# Antibody Fv variants against prophage CP4-57 regulatory protein

The target is prophage CP4-57 regulatory protein from Pasteurellaceae.

Target sequence: MTTSEINQSPKVLRRLDTISRLGVSKSTFQDWQNPKSKRYRPEFPKKIHLGANSVGYLESEINAFIQSLADSRV

Starting Fv, numbered sequentially along each chain: VH: QVQLVESGGGVVRPGRSLRLSCAASGFDFDVYVMNWVRQAPGKGLEWVAYIQNIGNKIYYRDSVKGRFTISRDDSKNTLYLQMNSLRTEDTAVYYCARTTNRYEGGYLIRYGMDVWGLGTTVTVSS VL: DIVMTQSPLSLSVTPGEPASISCRSSQSLLDSNGYTYLDWYLQKPGHSPQLLIYLVSNRASGVPDRFSGSGSGTEYTLKISRVEAEDVGVYYCMQNLYVSITFGQGTKLEIK

Predicted starting complex, target first:
Amino acid sequence: MTTSEINQSPKVLRRLDTISRLGVSKSTFQDWQNPKSKRYRPEFPKKIHLGANSVGYLESEINAFIQSLADSRV
Amino acid sequence: QVQLVESGGGVVRPGRSLRLSCAASGFDFDVYVMNWVRQAPGKGLEWVAYIQNIGNKIYYRDSVKGRFTISRDDSKNTLYLQMNSLRTEDTAVYYCARTTNRYEGGYLIRYGMDVWGLGTTVTVSS
Amino acid sequence: DIVMTQSPLSLSVTPGEPASISCRSSQSLLDSNGYTYLDWYLQKPGHSPQLLIYLVSNRASGVPDRFSGSGSGTEYTLKISRVEAEDVGVYYCMQNLYVSITFGQGTKLEIK
Repeated sequence: MTTSEINQSPKVLRRLDTISRLGVSKSTFQDWQNPKSKRYRPEFPKKIHLGANSVGYLESEINAFIQSLADSRV
Repeated sequence: QVQLVESGGGVVRPGRSLRLSCAASGFDFDVYVMNWVRQAPGKGLEWVAYIQNIGNKIYYRDSVKGRFTISRDDSKNTLYLQMNSLRTEDTAVYYCARTTNRYEGGYLIRYGMDVWGLGTTVTVSS
Repeated sequence: DIVMTQSPLSLSVTPGEPASISCRSSQSLLDSNGYTYLDWYLQKPGHSPQLLIYLVSNRASGVPDRFSGSGSGTEYTLKISRVEAEDVGVYYCMQNLYVSITFGQGTKLEIK
């Protein structure tokens, strides 16, 4: 039996769900994405366009970001 | 009017290269997955490659890996297929097609290839 | 790769009569999100393919209601309740759950 790769349907988190998943304040969430902030995180996942002026975040990228924070603990 | 127009096909000898283009108009190109699908003379449809609009995910059929490169320029609403080391079995009409994605229940769900171009013909012969 | 097998490969139908085309996949096309990624396309003579049915049973825009799709798991069916002359062409099923994306071999529909 040949194993084939799944063509995943990406799960998308909207702003409030993303903030809730991260467990941070709205201001921390904004600062992480702001290049002028002292708390700027250039590795933070970028927004994606959903059409009709809608944006979100890929759940997989948010989860990977969370995992990177967990991996830095000792 | 939603439209896809392919160009760049031609007649070439084996081992040569061609670059196909697909110009998109009438829709928001950057929210669609784009595909190349080919059809050899008298044969069925064969998927070649696709490029997701998000995360630069690219997939190829095995027989073209390492020889073909799919790319997109969202600022120009254009899909490309660079075809190197062409073989006689690459002879086909090449279609570009968009895969419709809809945001439903928290997912981007694929609704099929709802818009196809007219095709551009690639003939590889000695 | 996922093999898509169509039956029959050729079909000759009297106008006004029903037609049925089967498609079998080598693996289930049901995703964990509850969607089944099986589509049907028609290629009329001399034309590009056109989407008929997506996600097993949903008609694409402009497709007449005499076309219907059904199935689950590994077995799918496209039905035409009353064949018309404009339905002539080659019908393809396609799976889009696995990469590579794969089509069936095609079913040529002709009018008697």

All structures and binding outcomes described here are computed, and none has been measured.

Mutant 1. Heavy-chain V33A shortens a CDR-H1 valine that has no consistent contact with the target. The mutant scores below the starting design, which remains the current lead. Its placement on the target is uncertain, so contacts cannot explain the drop. Any effect of the two missing methyl groups is probably indirect, through the neighbouring loops.

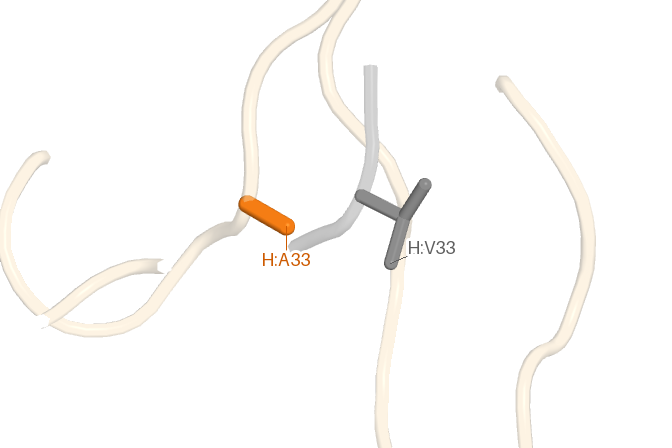
Heavy-chain V33A, with the old side chain gray and the new one orange; target residues are blue in close-ups, but none is near enough to appear here. In every panel, a dashed line is a polar contact in that particular model; the text follows the consensus of the predictions, so the two can differ.

Mutant 2. Light-chain Y98N replaces a CDR-L3 tyrosine that rests against target S4 and I6. Predicted affinity falls sharply, and the tyrosine stays. No reliable binding geometry emerges. Asparagine is small and polar, and it probably cannot replace the broad surface that the ring offers to the target's N-terminal segment.

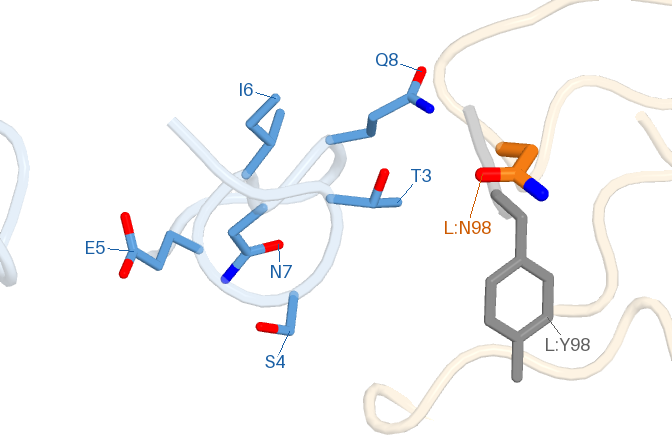
Light-chain Y98N beside target residues T3 through Q8.

Mutant 3. The mutations are heavy-chain I54L + R110F. In CDR-H2, I54 touches target I48 and L58. In CDR-H3, R110 lies against target N7 and hydrogen-bonds to S9 and to the backbone of N7 and Q8. Predicted affinity rises, and this pair becomes the current lead. In a shifted pose, heavy-chain L54 meets target K46 and I48, while heavy-chain F110 covers target Q8 and P10 and forms a backbone-to-backbone hydrogen bond with Q8. Heavy-chain Y50 moves from target N7 to I6, and heavy-chain Q52 bonds to the target N7 backbone. Target E5 loses its bond to heavy-chain Y59 and sits near the like charge of light-chain D31. A phenyl ring suits the nonpolar face of a proline, which may explain the gain, but this comparison cannot separate the two mutations.

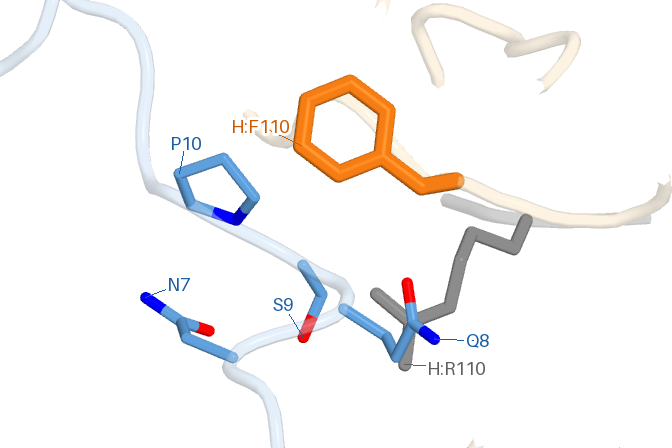
Heavy-chain R110F with target N7, Q8, S9 and P10.

Mutant 4. Heavy-chain L54R + F110E puts charges at the same two positions, where leucine contacts target K46 and I48 and phenylalanine contacts target Q8 and P10. The pair scores far below the current lead and is dropped. The modelled complex is too uncertain to assign contacts. Arginine may be repelled by target K46, and glutamate would be costly to bury against a proline, so either or both could be responsible.

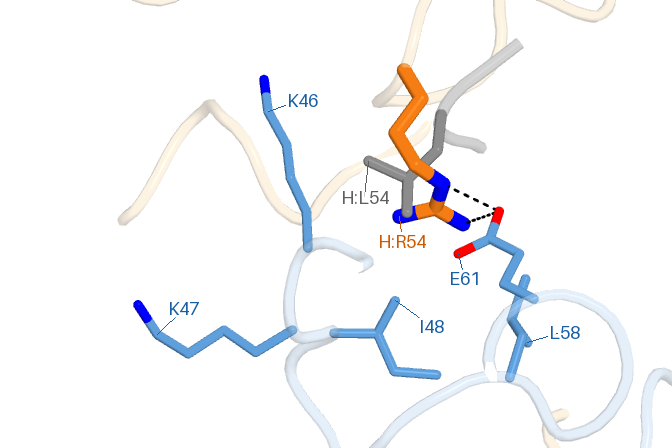
Heavy-chain L54R near target K46, K47, I48, L58 and E61.

Mutant 5. Heavy-chain N56V + light-chain Y98F alters both chains. The CDR-H2 asparagine only grazes target L58 and E61, and the CDR-L3 tyrosine now lies against target T3 and E5. Predicted affinity falls, so neither mutation is kept. The phenylalanine retains the tyrosine's contacts, while the valine finds no lasting partner. Heavy-chain Q52 loses its bond to the target N7 backbone, although heavy-chain L108 gains packing with target P10 and light-chain Y37 bonds to target S9. Each mutation removes a polar group, and the cost could come from either.

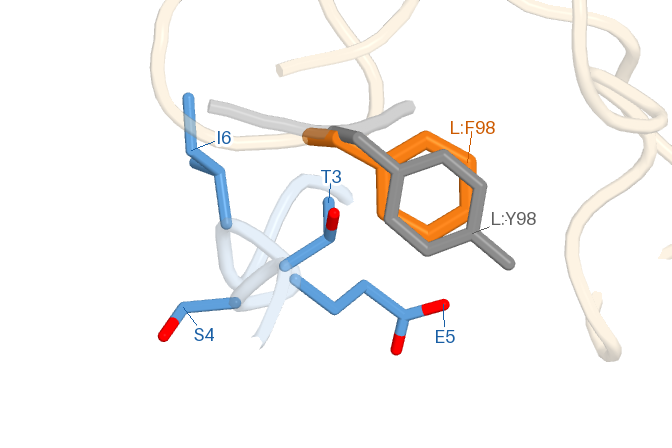
Light-chain Y98F alongside target T3, S4, E5 and I6.

Mutant 6. Heavy-chain V33A is now made on the lead carrying heavy-chain L54 and F110, where the valine still has no regular target partner. This time the mutant scores above the current lead and replaces it. Alanine makes no persistent contact either, so the contacts leave the gain unexplained. The contrast with mutant 1 suggests that the preferred size here depends on the surrounding residues or the pose.

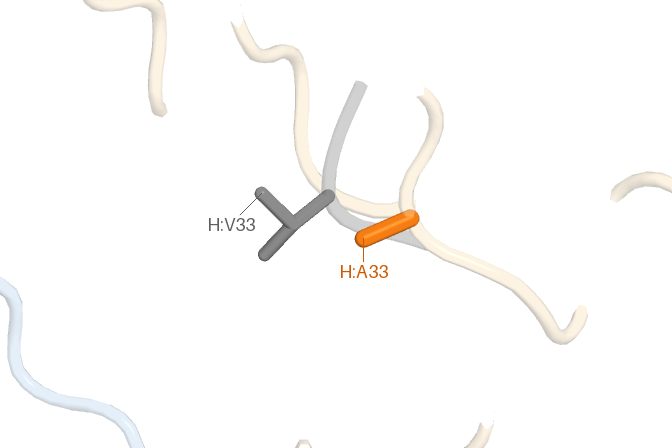
Heavy-chain V33A, with no target residue close enough to be drawn.

Mutant 7. The mutations are heavy-chain D30Q + light-chain L97T. The CDR-H1 aspartate touches and hydrogen-bonds to target H49, while the CDR-L3 leucine contacts target E5 and pairs its backbone with that of I6. Predicted affinity is essentially unchanged, and the current lead stands. The pose moves, leaving glutamine against target H49 and threonine only skimming target T2, T3, I6 and N7. Heavy-chain Y50 and Q52 gain bonds to the target backbone, while heavy-chain L108 and F110 lose theirs and F110 leaves target P10. These gains and losses may roughly cancel.

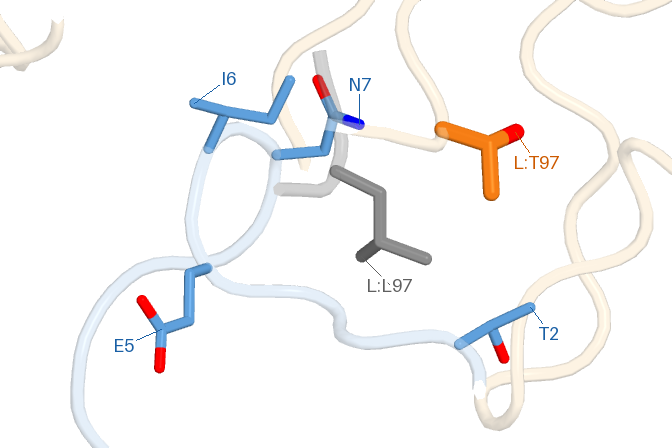
Light-chain L97T with target T2, E5, I6 and N7.

Mutant 8. Heavy-chain Y107W enlarges a CDR-H3 aromatic residue that leans on target K11. There is a large fall in predicted affinity, and tyrosine is retained. Tryptophan spreads across target S9, P10 and K11, but the pose changes. Target Q8 loses its backbone bond with heavy-chain F110 and its packing with light-chain Y37, and target S9 loses its bond to light-chain N33. Heavy-chain Q52 gains a bond to the target Q8 backbone. The bulkier ring seems to win local contact by displacing the segment that its neighbours hold.

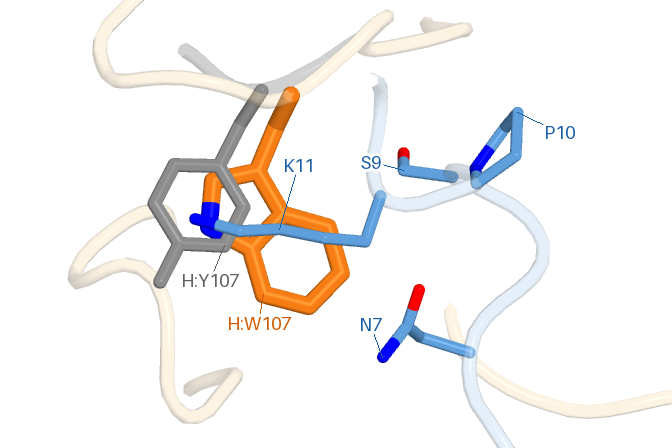
Heavy-chain Y107W next to target N7, S9, P10 and K11.

Mutant 9. Heavy-chain L108F changes a CDR-H3 leucine whose side chain meets target L50 and whose backbone hydrogen-bonds to that of target P10. The mutant scores far below the current lead and is set aside. It has no dependable pose from which to read contacts. Phenylalanine is also hydrophobic, so the likely problem is fitting a larger, rigid ring between the target's loop and strand.

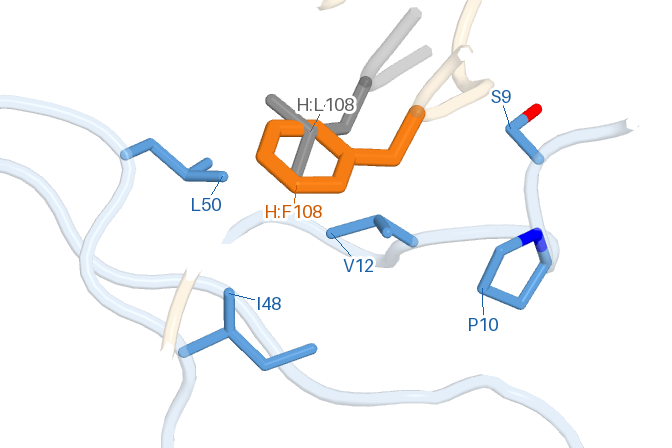
Heavy-chain L108F among target S9, P10, V12, I48 and L50.

Mutant 10. Heavy-chain L108N swaps the same leucine, next to target P10 and L50, for a polar residue of similar size. Predicted affinity falls steeply, and leucine stays. The binding geometry is again unresolved. An amide would probably give up water here without finding good hydrogen-bond partners. Together with mutant 9, this suggests that the site needs both nonpolar chemistry and a leucine-like shape.

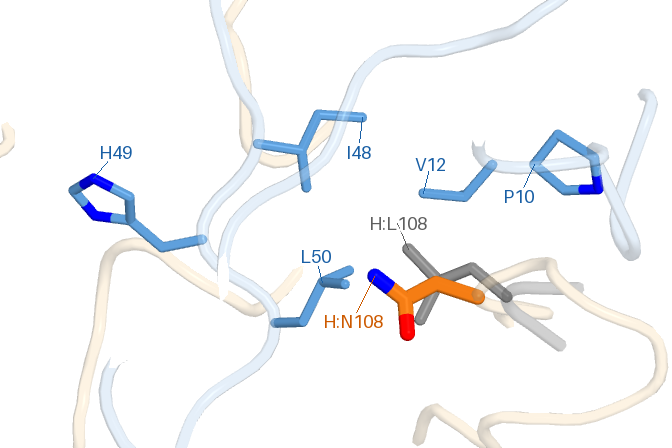
Heavy-chain L108N laid onto the earlier design's pose, with target P10, V12, I48, H49 and L50.

Mutant 11. Heavy-chain F110H exchanges the ring that covers target Q8 and P10, at a residue whose backbone also bonds to Q8. This scores well below the current lead, a large loss, and is not carried forward. The complex cannot be placed with confidence. Histidine is aromatic but smaller and more polar, so hydrophobic surface probably matters here. That reading also fits the lower-scoring designs with arginine or glutamate at this position.

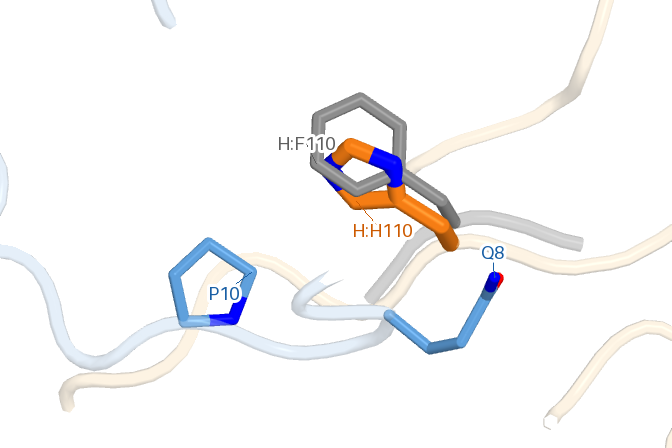
Heavy-chain F110H with target Q8 and P10.

Mutant 12. Light-chain Y37G removes a CDR-L1 side chain that sits against target Q8. Predicted affinity falls a long way, leaving the lead unchanged. Glycine keeps no stable contact. Target Q8 also loses its bonds with heavy-chain F110 and light-chain N96, and target S9 loses its bond with light-chain N33. New packing of heavy-chain Y107 against target P10, and of heavy-chain F110 against target N7, does not compensate. The tyrosine probably positions this stretch for its other partners, and glycine may also loosen CDR-L1.

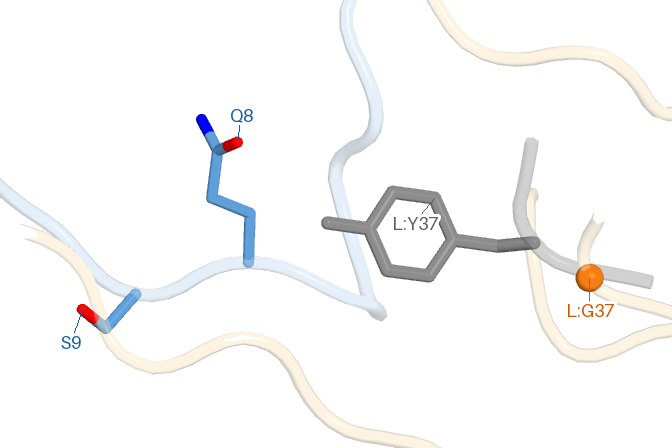
Light-chain Y37G beside target Q8 and S9.

Mutant 13. Heavy-chain D30Y replaces the aspartate that contacts and hydrogen-bonds to target H49. The mutant scores about level with the current lead, which is kept. Tyrosine reaches target K46 in an altered pose. Heavy-chain Y50 and K57 gain bonds to the target backbone, while heavy-chain V31 and L54 lose packing with target H49 and I48, and heavy-chain L108 loses its bond to target P10. As in mutant 7, other contacts appear able to stand in for the aspartate's hydrogen bond.

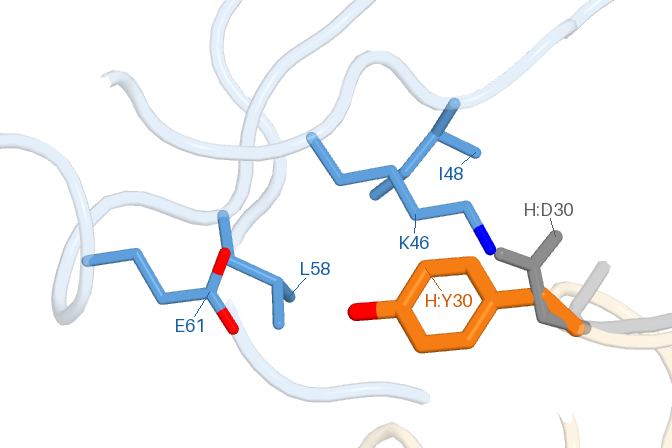
Heavy-chain D30Y, with the old binder laid onto the new pose, near target K46, I48, L58 and E61.

Mutant 14. Heavy-chain L54I restores the starting residue where leucine touches target K46 and I48. Predicted affinity rises, making this the current lead. Isoleucine keeps target I48 and contacts P10 in place of K46. Branching closer to the backbone may fit it better between these nonpolar residues. Since isoleucine is preferred in this background, the gain in mutant 3 probably comes from heavy-chain R110F.

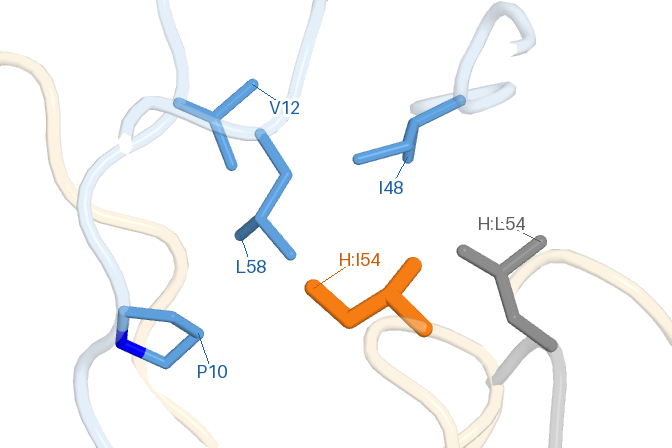
Heavy-chain L54I, with the old binder laid onto the new pose, among target P10, V12, I48 and L58.

Mutant 15. Heavy-chain Y103Q changes a CDR-H3 tyrosine that lies across target V12, R14 and L50 and hydrogen-bonds to the V12 backbone. It scores below the current lead and is not kept. Glutamine holds only the contact with target L50, while heavy-chain I109 picks up target S9. The flexible amide apparently cannot reproduce the combination of a wide ring and a well-placed hydroxyl.

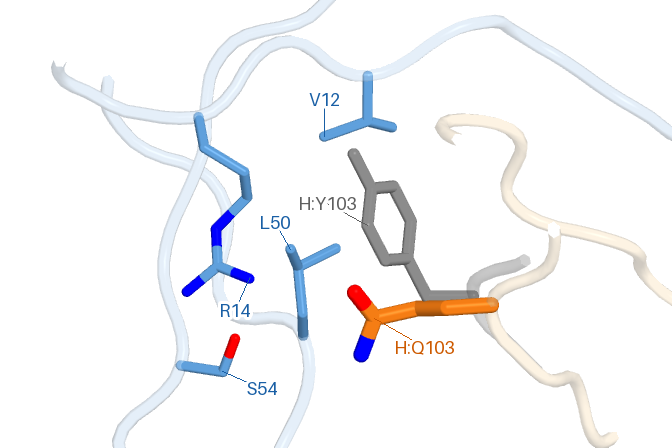
Heavy-chain Y103Q with target V12, R14, L50 and S54.

Mutant 16. Light-chain V99N replaces a CDR-L3 valine that touches target I6 and pairs its backbone with that of target S4. Predicted affinity falls heavily, so valine remains. Asparagine only brushes target T2, S4, E5 and I6. Heavy-chain Y50 loses its hold on target Q8 and heavy-chain Q52 its bond to target N7, despite added packing from heavy-chain Y107 and L108 and light-chain Y37. Valine is nonpolar and favors an extended backbone, and both properties may help align the target's N-terminus.

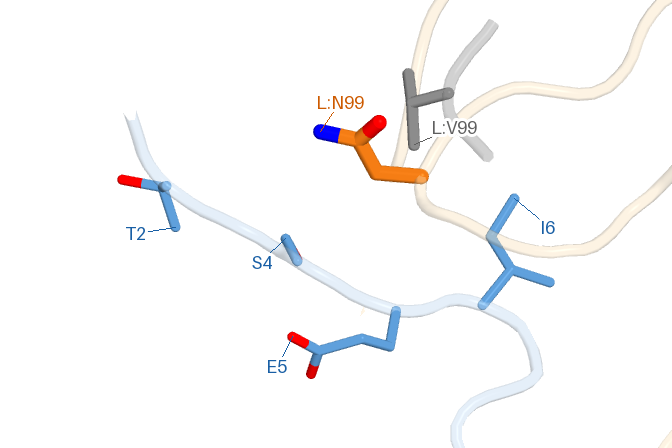
Light-chain V99N, with the old binder laid onto the new pose, beside target T2, S4, E5 and I6.

The best design overall is mutant 14, which differs from the start by heavy-chain V33A + R110F. It scores far above the starting design, and its interface is predicted with confidence.

Final sequence: VH: QVQLVESGGGVVRPGRSLRLSCAASGFDFDVYAMNWVRQAPGKGLEWVAYIQNIGNKIYYRDSVKGRFTISRDDSKNTLYLQMNSLRTEDTAVYYCARTTNRYEGGYLIFYGMDVWGLGTTVTVSS VL: DIVMTQSPLSLSVTPGEPASISCRSSQSLLDSNGYTYLDWYLQKPGHSPQLLIYLVSNRASGVPDRFSGSGSGTEYTLKISRVEAEDVGVYYCMQNLYVSITFGQGTKLEIK

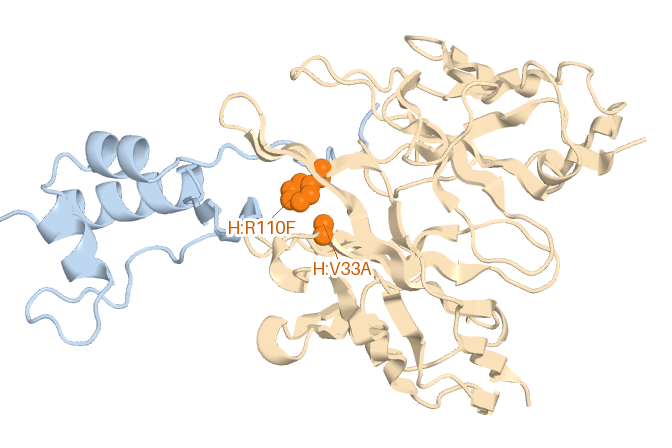
The whole final complex, with the target pale blue, the binder pale orange and the side chains that differ from the start as orange spheres.

The predictions favor a binder that holds the target's N-terminal loop, from T3 to V12, by its backbone while covering the nearby strand from I48 to L50. Light-chain V99 and L97 pair with target S4 and I6, and heavy-chain F110, L108 and G106 pair with target Q8, P10 and V12. Heavy-chain Y50 and Q52 add hydrogen bonds to target Q8, and light-chain N33 bonds to target S9.

Around these bonds, the preferred side chains are nonpolar or aromatic and closely fitted. Heavy-chain preferences are phenylalanine at 110, leucine at 108, isoleucine at 54 and tyrosine at 103 and 107. Alanine at heavy-chain 33 helps only in the tested background that contains F110. Light-chain preferences are tyrosine at 37 and 98 and valine at 99. Heavy-chain 30 is more tolerant, although its substitutions come with a shifted pose.

The predictions argue against polar replacements at heavy-chain 103, 108 and 110 or light-chain 98 and 99, extra bulk at heavy-chain 107 or 108, and removal of the ring at light-chain 37. Added local contact does not by itself raise predicted affinity, particularly when it disturbs the network around target Q8 and S9.